# Minibinder design against a pyridoxamine 5'-phosphate oxidase family protein

The target is a pyridoxamine 5'-phosphate oxidase family protein from Actinomycetes. Its site spans strands, helices and loops, offering nonpolar patches, acidic side chains and backbone groups available for hydrogen bonding. The binder is a helical protein of 94 residues.

Target sequence: MALSKSEREAFLAEPHVAALSVEAEPGRAPLTVPIWYHYTPGGRPWVLTGTESRKLNLIRAAGRFTLMVDEVSPRLKYVSVSGNAVDMVAGTRDDLRELASRYLPPQAVEPYIEMAEKEHGPQTKLYLDPEQWVSLDLGSLGDLPVI

Starting binder: SLVIARFYFRLDQLEDAADRIKDKDKRKRKKKRVKALRKSVDDFEKLAKKHPKAFKPVITGKKSSSKIAKELKKQYDDVKIAAAALIFLLSNDI

In silico complex, binder last:
């Protein structure tokens, strides 16, 4: 069953690791990589990524990308959202803190930021303006015979 | 189980991503983190295999007062957190 508008937005608001997908050069399959994102229902998802990353170069060229999130426990479901890439700005330490706080326990956030700053170069923050949604709820994991 | 198989699939992706890092020092540090995560998944799998009745509530989201199920839930959550952190670190330049 497809998710309602409120259900898909609520699911996307949970801190799932997303698959980011962006079209590549003509004749090549899309680039698909995992990523952290931030989202509040009704709004625009946003991500941080390396300013010189391949994904950001491809997003600049295509002007659009997809985020897909899923879970397999306790339910099998996914939400995919596609749209235009908008509002690319320099990413900040506070942006990274906001993202990390979604995914990490409080005591791990500052150590993670310090490590990321040592190992990563400049960051870009960019938003996805939602245009198309695809979703499915396959039901509770415990009710599936193969699992 | 599907949950455990998904963790091993992610580990293979993370190891491949780490192997592609050109900077030798950065590659070594990232590979060490992937190795640590793999050990955590192995430990979780071993405990889950020993206690399938305790494991089922953890993956179906049902409550259990079992001490082993609580430990399995903790390991499950810890693995998810560590994987999410490593994914972000490894994907930054890709």
């Amino acid at each position: 069953m497809a998710l309602s508008k409120s259900e898909r937005e609520a699911f996307l608001a949970e801190p799932h690791v997303a698959a980011l997908s962006v079209e590549a050069e003509p004749g090549r399959a899309p680039l698909t990589v995992p990523i952290w994102y931030h989202y509040t229902p009704g709004g625009r998802p946003w991500v941080l990524t390396g300013t010189e990353s391949r994904k950001l170069n491809l997003i600049r060229a295509a002007g659009r990308f997809t985020l897909m999130v899923d879970e397999v426990s306790p339910r099998l479901k996914y939400v995919s959202v596609s749209g235009n890439a908008v509002d690319m700005v320099a990413g900040t330490r506070d942006d990274l803190r906001e993202l990390a706080s979604r995914y990490l326990p409080p005591q791990a956030v500052e150590p993670y930021i310090e490590m990321a700053e040592k190992e990563h170069g400049p960051q870009t923050k960019l938003y996805l303006d939602p245009e198309q949604w695809v979703s499915l709820d396959l039901g509770s994991l415990g009710d599936l015979p193969v699992i | 189980s599907l949950v455990i198989a998904r963790f091993y699939f992610r580990l293979d992706q993370l190891e491949d991503a780490a192997d592609r890092i050109k900077d030798k020092d950065k590659r070594k540090r990232k590979k060490k983190r992937v190795k640590a995560l793999r050990k955590s998944v192995d430990d979780f799998e071993k405990l889950a295999k020993k206690h399938p009745k305790a494991f089922k509530p953890v993956i179906t989201g049902k409550k259990s007062s079992s001490k082993i199920a609580k430990e399995l839930k903790k390991q499950y959550d810890d693995v998810k957190i560590a994987a999410a952190a490593l994914i972000f670190l490894l994907s930054n330049d890709i």

All structures here are computed, and every outcome is a prediction from the modelled interface rather than a measurement. Each variant is compared with the template, the best design up to that point. Residues belong to the binder unless labelled as the target's.

## Side-chain contacts from helices 1, 2 and 4

I81M replaces a helix 4 isoleucine that rests against target P105. If we introduce it, we see looser predicted binding. Methionine keeps that contact and also reaches target L104, so the contacts do not explain the loss, though its flexibility may be a cost.

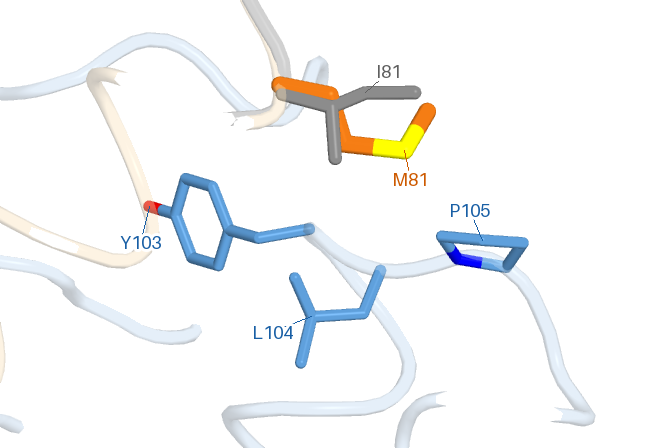
I81M beside target Y103, L104 and P105, with the old side chain gray, the new one orange and target residues blue. In every panel, a dashed line is a polar contact in that particular model; some don't hold up in repeat predictions, and the text doesn't count them.

R33Y changes a helix 2 arginine lying against target M115. Taken on its own, it appears binding-neutral in the model and is not kept. Tyrosine meets the same methionine, suggesting that a ring can stand in for arginine's hydrocarbon stem.

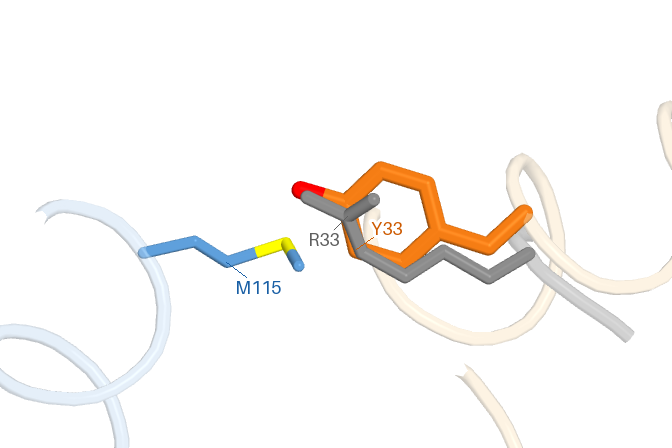
R33Y beside target M115.

R6V replaces a helix 1 arginine that forms a salt bridge with target D70 and touches target V72. For predicted binding, the replacement is harmful. Valine makes no stable target contact, probably because it lacks both the reach and the charge.

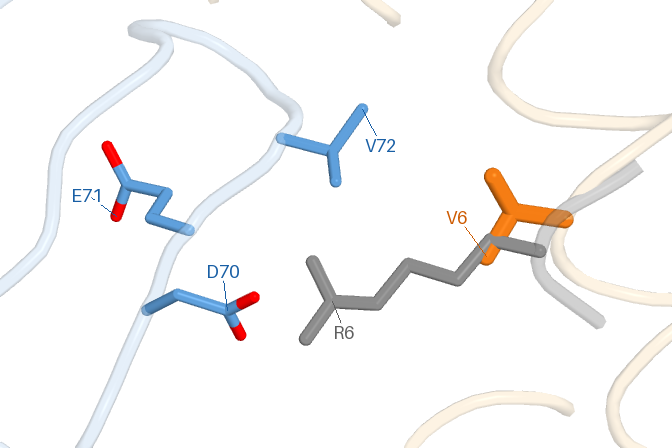
R6V with target D70, E71 and V72.

L2V shortens a helix 1 leucine in contact with target V72 and I147. Once it is introduced, the design is predicted to bind neither more tightly nor more weakly, and the template stays. Valine only grazes target L141, so the leucine's contacts seem to contribute little.

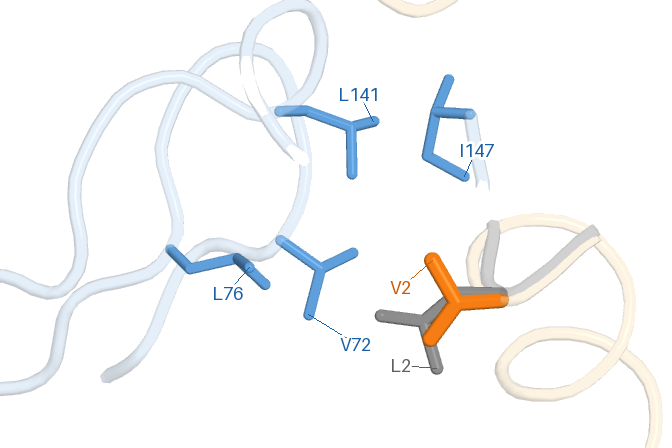
L2V with target V72, L76, L141 and I147.

R29K alters a helix 2 arginine salt-bridged to target E119. With it, the binder is expected to hold the target about as firmly, and arginine stays. Lysine forms no lasting contact, but K26 and K30 still engage that glutamate, which may cushion the loss.

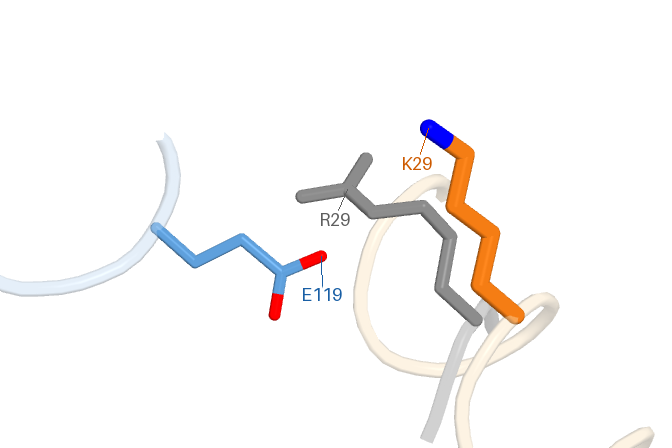
R29K beside target E119.

## Helix 4 and the C-terminal tail

N92Y replaces an asparagine that touches target H120 and hydrogen-bonds with target G50, K55 and Q123. If we introduce it, we see tighter predicted binding, and this variant becomes the template. Tyrosine lies against target T49, G50, H120, G121 and Q123 and hydrogen-bonds to the target backbone from G121 to Q123. A broad ring with a polar tip plausibly fills this space better, at least alongside the starting design's other residues.

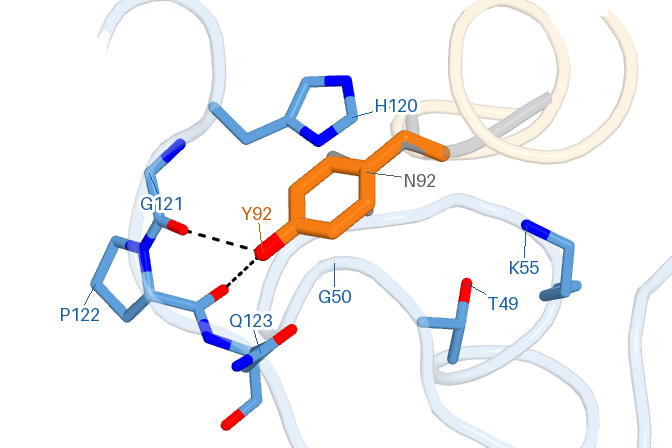
N92Y among target T49, G50, K55 and H120 through Q123.

F88R puts arginine in place of a phenylalanine nestled among target W36, L96, Y112 and H120. Taken on its own, it appears to favor binding in the model and is carried forward. Arginine stays against target W36 and hydrogen-bonds to target Y112 and the backbone of target L48. Nearby, D93 gains a backbone hydrogen bond with target R54, while A85 and Y92 give up some hydrogen bonding. Despite its nonpolar lining, this pocket seems to reward a long side chain that brings donors to its oxygen atoms.

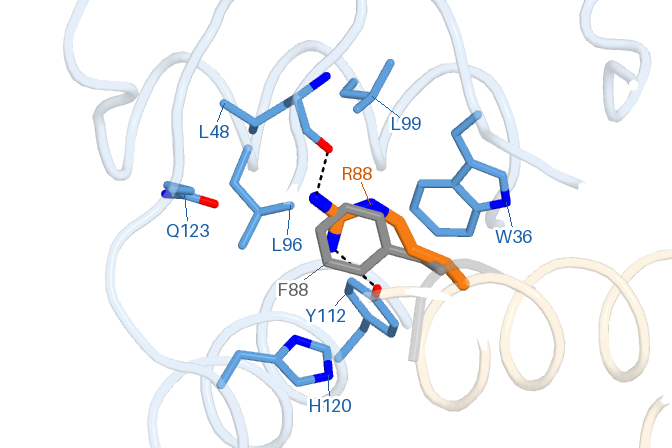
F88R among target W36, L48, L96, Y112 and H120.

I81D places a carboxylate where isoleucine meets target P105. For binding to the target, it is predicted to be harmful. Aspartate still touches the proline, but a charge probably pays to shed water against this nonpolar ring.

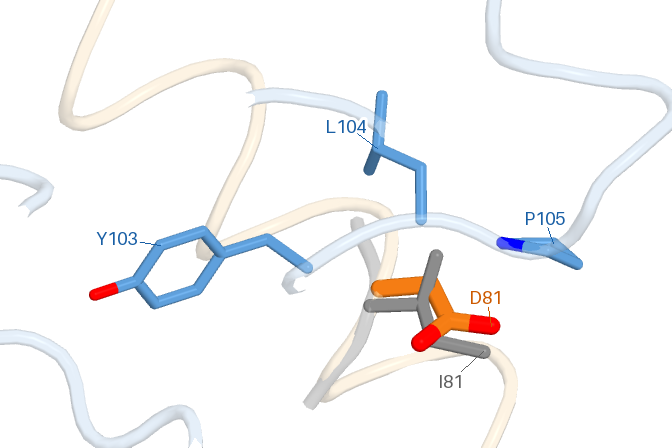
I81D with target Y103, L104 and P105.

A84M enlarges a helix 4 alanine whose backbone hydrogen-bonds to target W36. Once it is introduced, the design becomes a weaker binder in the model. That bond survives and methionine reaches target Y103, but L2 loses touch with target V72, and I59 with target L141. The added bulk may shift how the whole binder sits.

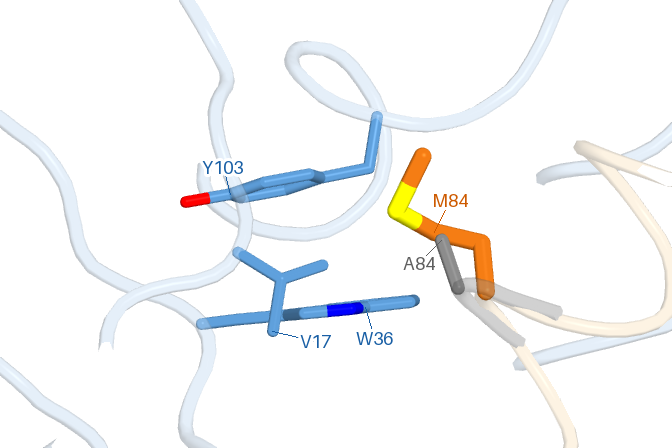
A84M with target V17, W36 and Y103.

L90V/I94Q changes a helix 4 leucine with no regular target contact, together with the terminal isoleucine, which touches target V33 and makes backbone hydrogen bonds with target R54 and K55. With both replacements, the binder is predicted to hold the target more firmly, and both enter the template. V90 still has no regular partner, while Q94 keeps the backbone bonds and loses the nonpolar contact. These contacts do not explain the gain, and neither replacement can be credited alone.

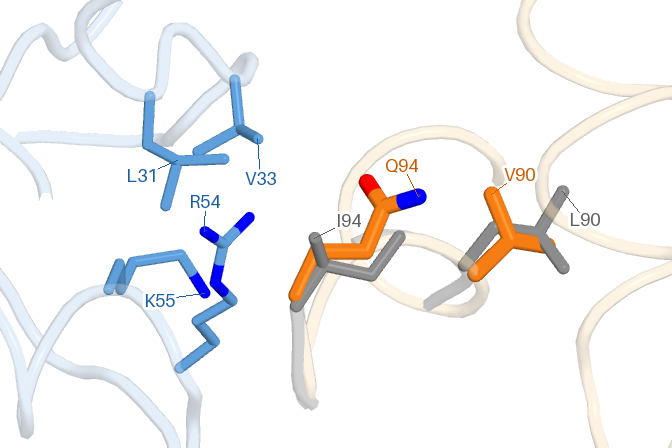
L90V/I94Q with target L31, V33, R54 and K55.

## The target's S73 loop and the pocket around binder position 92

V3F enlarges a helix 1 valine that only brushes target V72, S73 and L141. If we introduce it, we see looser predicted binding. Phenylalanine settles against target V72 and S73 while L2 loses its contact with target V72, so the ring may be crowding this edge.

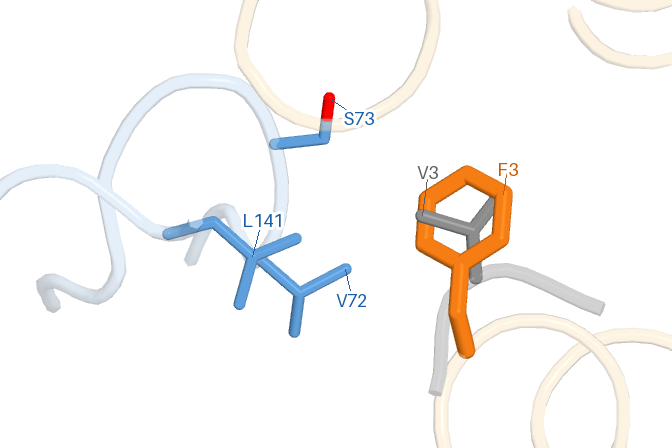
V3F with target V72, S73 and L141.

Y92N restores the original asparagine. In the template, tyrosine touches target T49, G50 and H120 and hydrogen-bonds with target K55, G121 and P122. Taken on its own, the reversal appears binding-neutral in the model, so tyrosine stays. Asparagine hydrogen-bonds with target T49, G50, K55 and Q123. R88 gains packing against target Y112 and a hydrogen bond to target Q123, while D93 loses its bond with target R54. Tyrosine's earlier advantage thus seems to depend on its neighbors, since positions 88, 90 and 94 now differ.

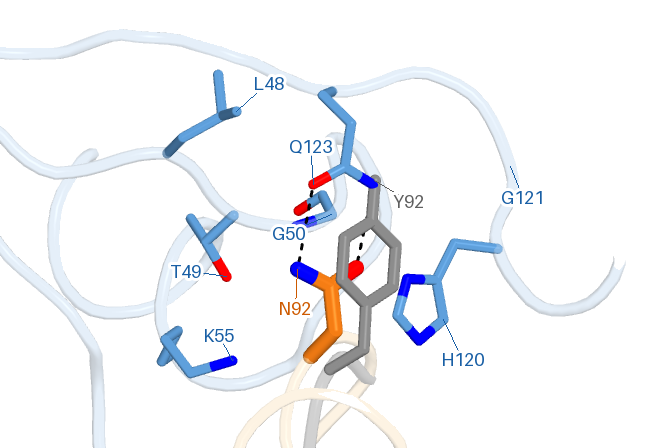
Y92N among target T49, G50, K55, H120 and Q123.

I59T/Y92Q replaces the same tyrosine along with a helix 3 isoleucine that touches target L141 and hydrogen-bonds through its backbone to target S73. For predicted binding, the pair is harmful. T59 keeps the backbone bond but loses the leucine contact. Q92 hydrogen-bonds to target Q123 and the backbone of target L48, which R88 no longer engages, and D93 trades target R54 for target H120 and G121. Lost nonpolar packing or competition with R88 could be responsible, but the effects cannot be separated.

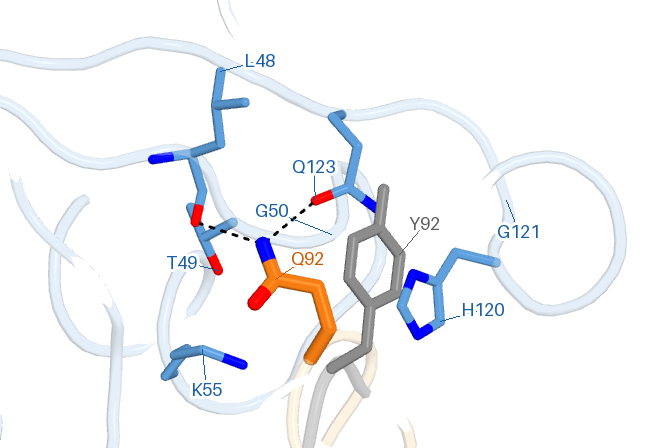
Y92Q among target L48, K55, H120, G121 and Q123.

## Contacts from helices 2, 3 and 4

I81V trims the isoleucine against target P105. Once it is introduced, predicted binding is neither tighter nor weaker, and isoleucine stays. Valine preserves the contact. Considered with methionine and aspartate, this suggests a preference for a compact, branched, nonpolar side chain.

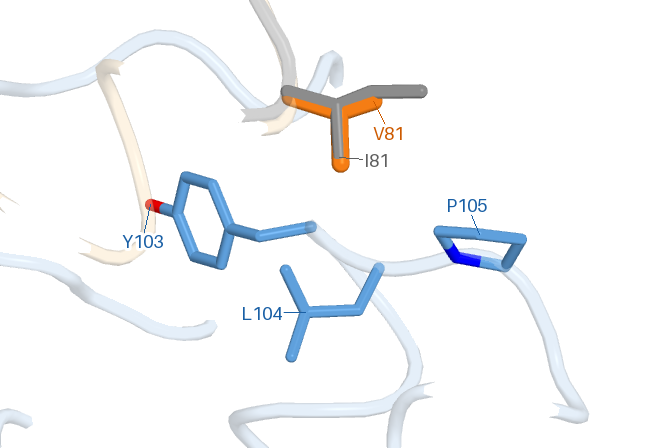
I81V with target Y103, L104 and P105.

K26Y/T60Q replaces a helix 2 lysine that lies along target E119 and hydrogen-bonds to its backbone, plus a helix 3 threonine that skims target S73, P74 and G142. With this pair, the binder is predicted to hold the target far less firmly. The model cannot place the variant reliably, so its contacts are unknown and neither replacement can be singled out.

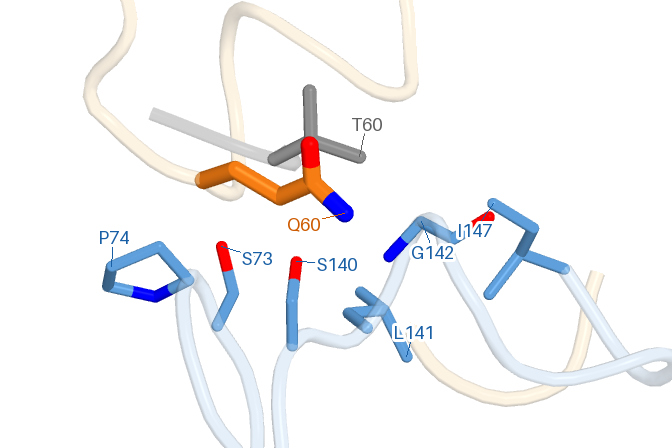
T60Q, with the variant laid onto the template's pose, near target S73, P74, L141 and G142.

R88E reverses the charge of the arginine that touches target W36 and hydrogen-bonds with target L48 and Y112. If we introduce it, we see far looser predicted binding. Glutamate stays against target W36 and bonds to its backbone, but arginine's hydrogen bonds disappear, as does the bond between D93 and target R54. A carboxylate offers neither arginine's donors nor phenylalanine's broad nonpolar surface, and is probably costly to bury here.

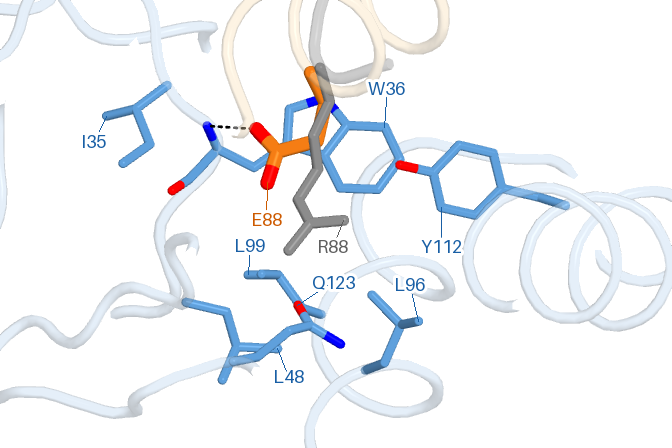
R88E among target W36, L48, L96, Y112 and Q123.

## The whole interface

The best design carries F88R/L90V/N92Y/I94Q. It is predicted to bind far better than the starting binder, and its interface is modelled with confidence.

Final binder: SLVIARFYFRLDQLEDAADRIKDKDKRKRKKKRVKALRKSVDDFEKLAKKHPKAFKPVITGKKSSSKIAKELKKQYDDVKIAAAALIRLVSYDQ

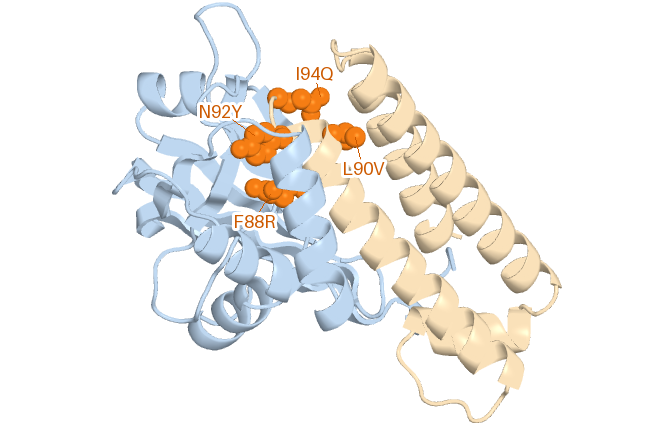
The final complex, with the target pale blue, the binder pale orange and side chains that differ from the start as orange spheres.

The predictions favor an interface built on helix 4 and the tail. At position 88 they prefer arginine, which can lie against target W36 while hydrogen-bonding to target L48 and Y112. Position 92 accepts tyrosine or asparagine in the final setting, position 81 suits isoleucine or valine, and position 84 does better with alanine than methionine. V90 and Q94 are favored as a pair, with the tail's backbone bonding to target R54 and K55. I87 and L89 supply nonpolar contacts, although no variant tests them.

Elsewhere, the predictions favor keeping R6 opposite target D70, while positions 2, 29 and 33 tolerate the replacements tried. They disfavor acidic residues at 81 and especially 88, methionine at 81 or 84, phenylalanine at 3, the pair I59T/Y92Q and, strongly, K26Y/T60Q.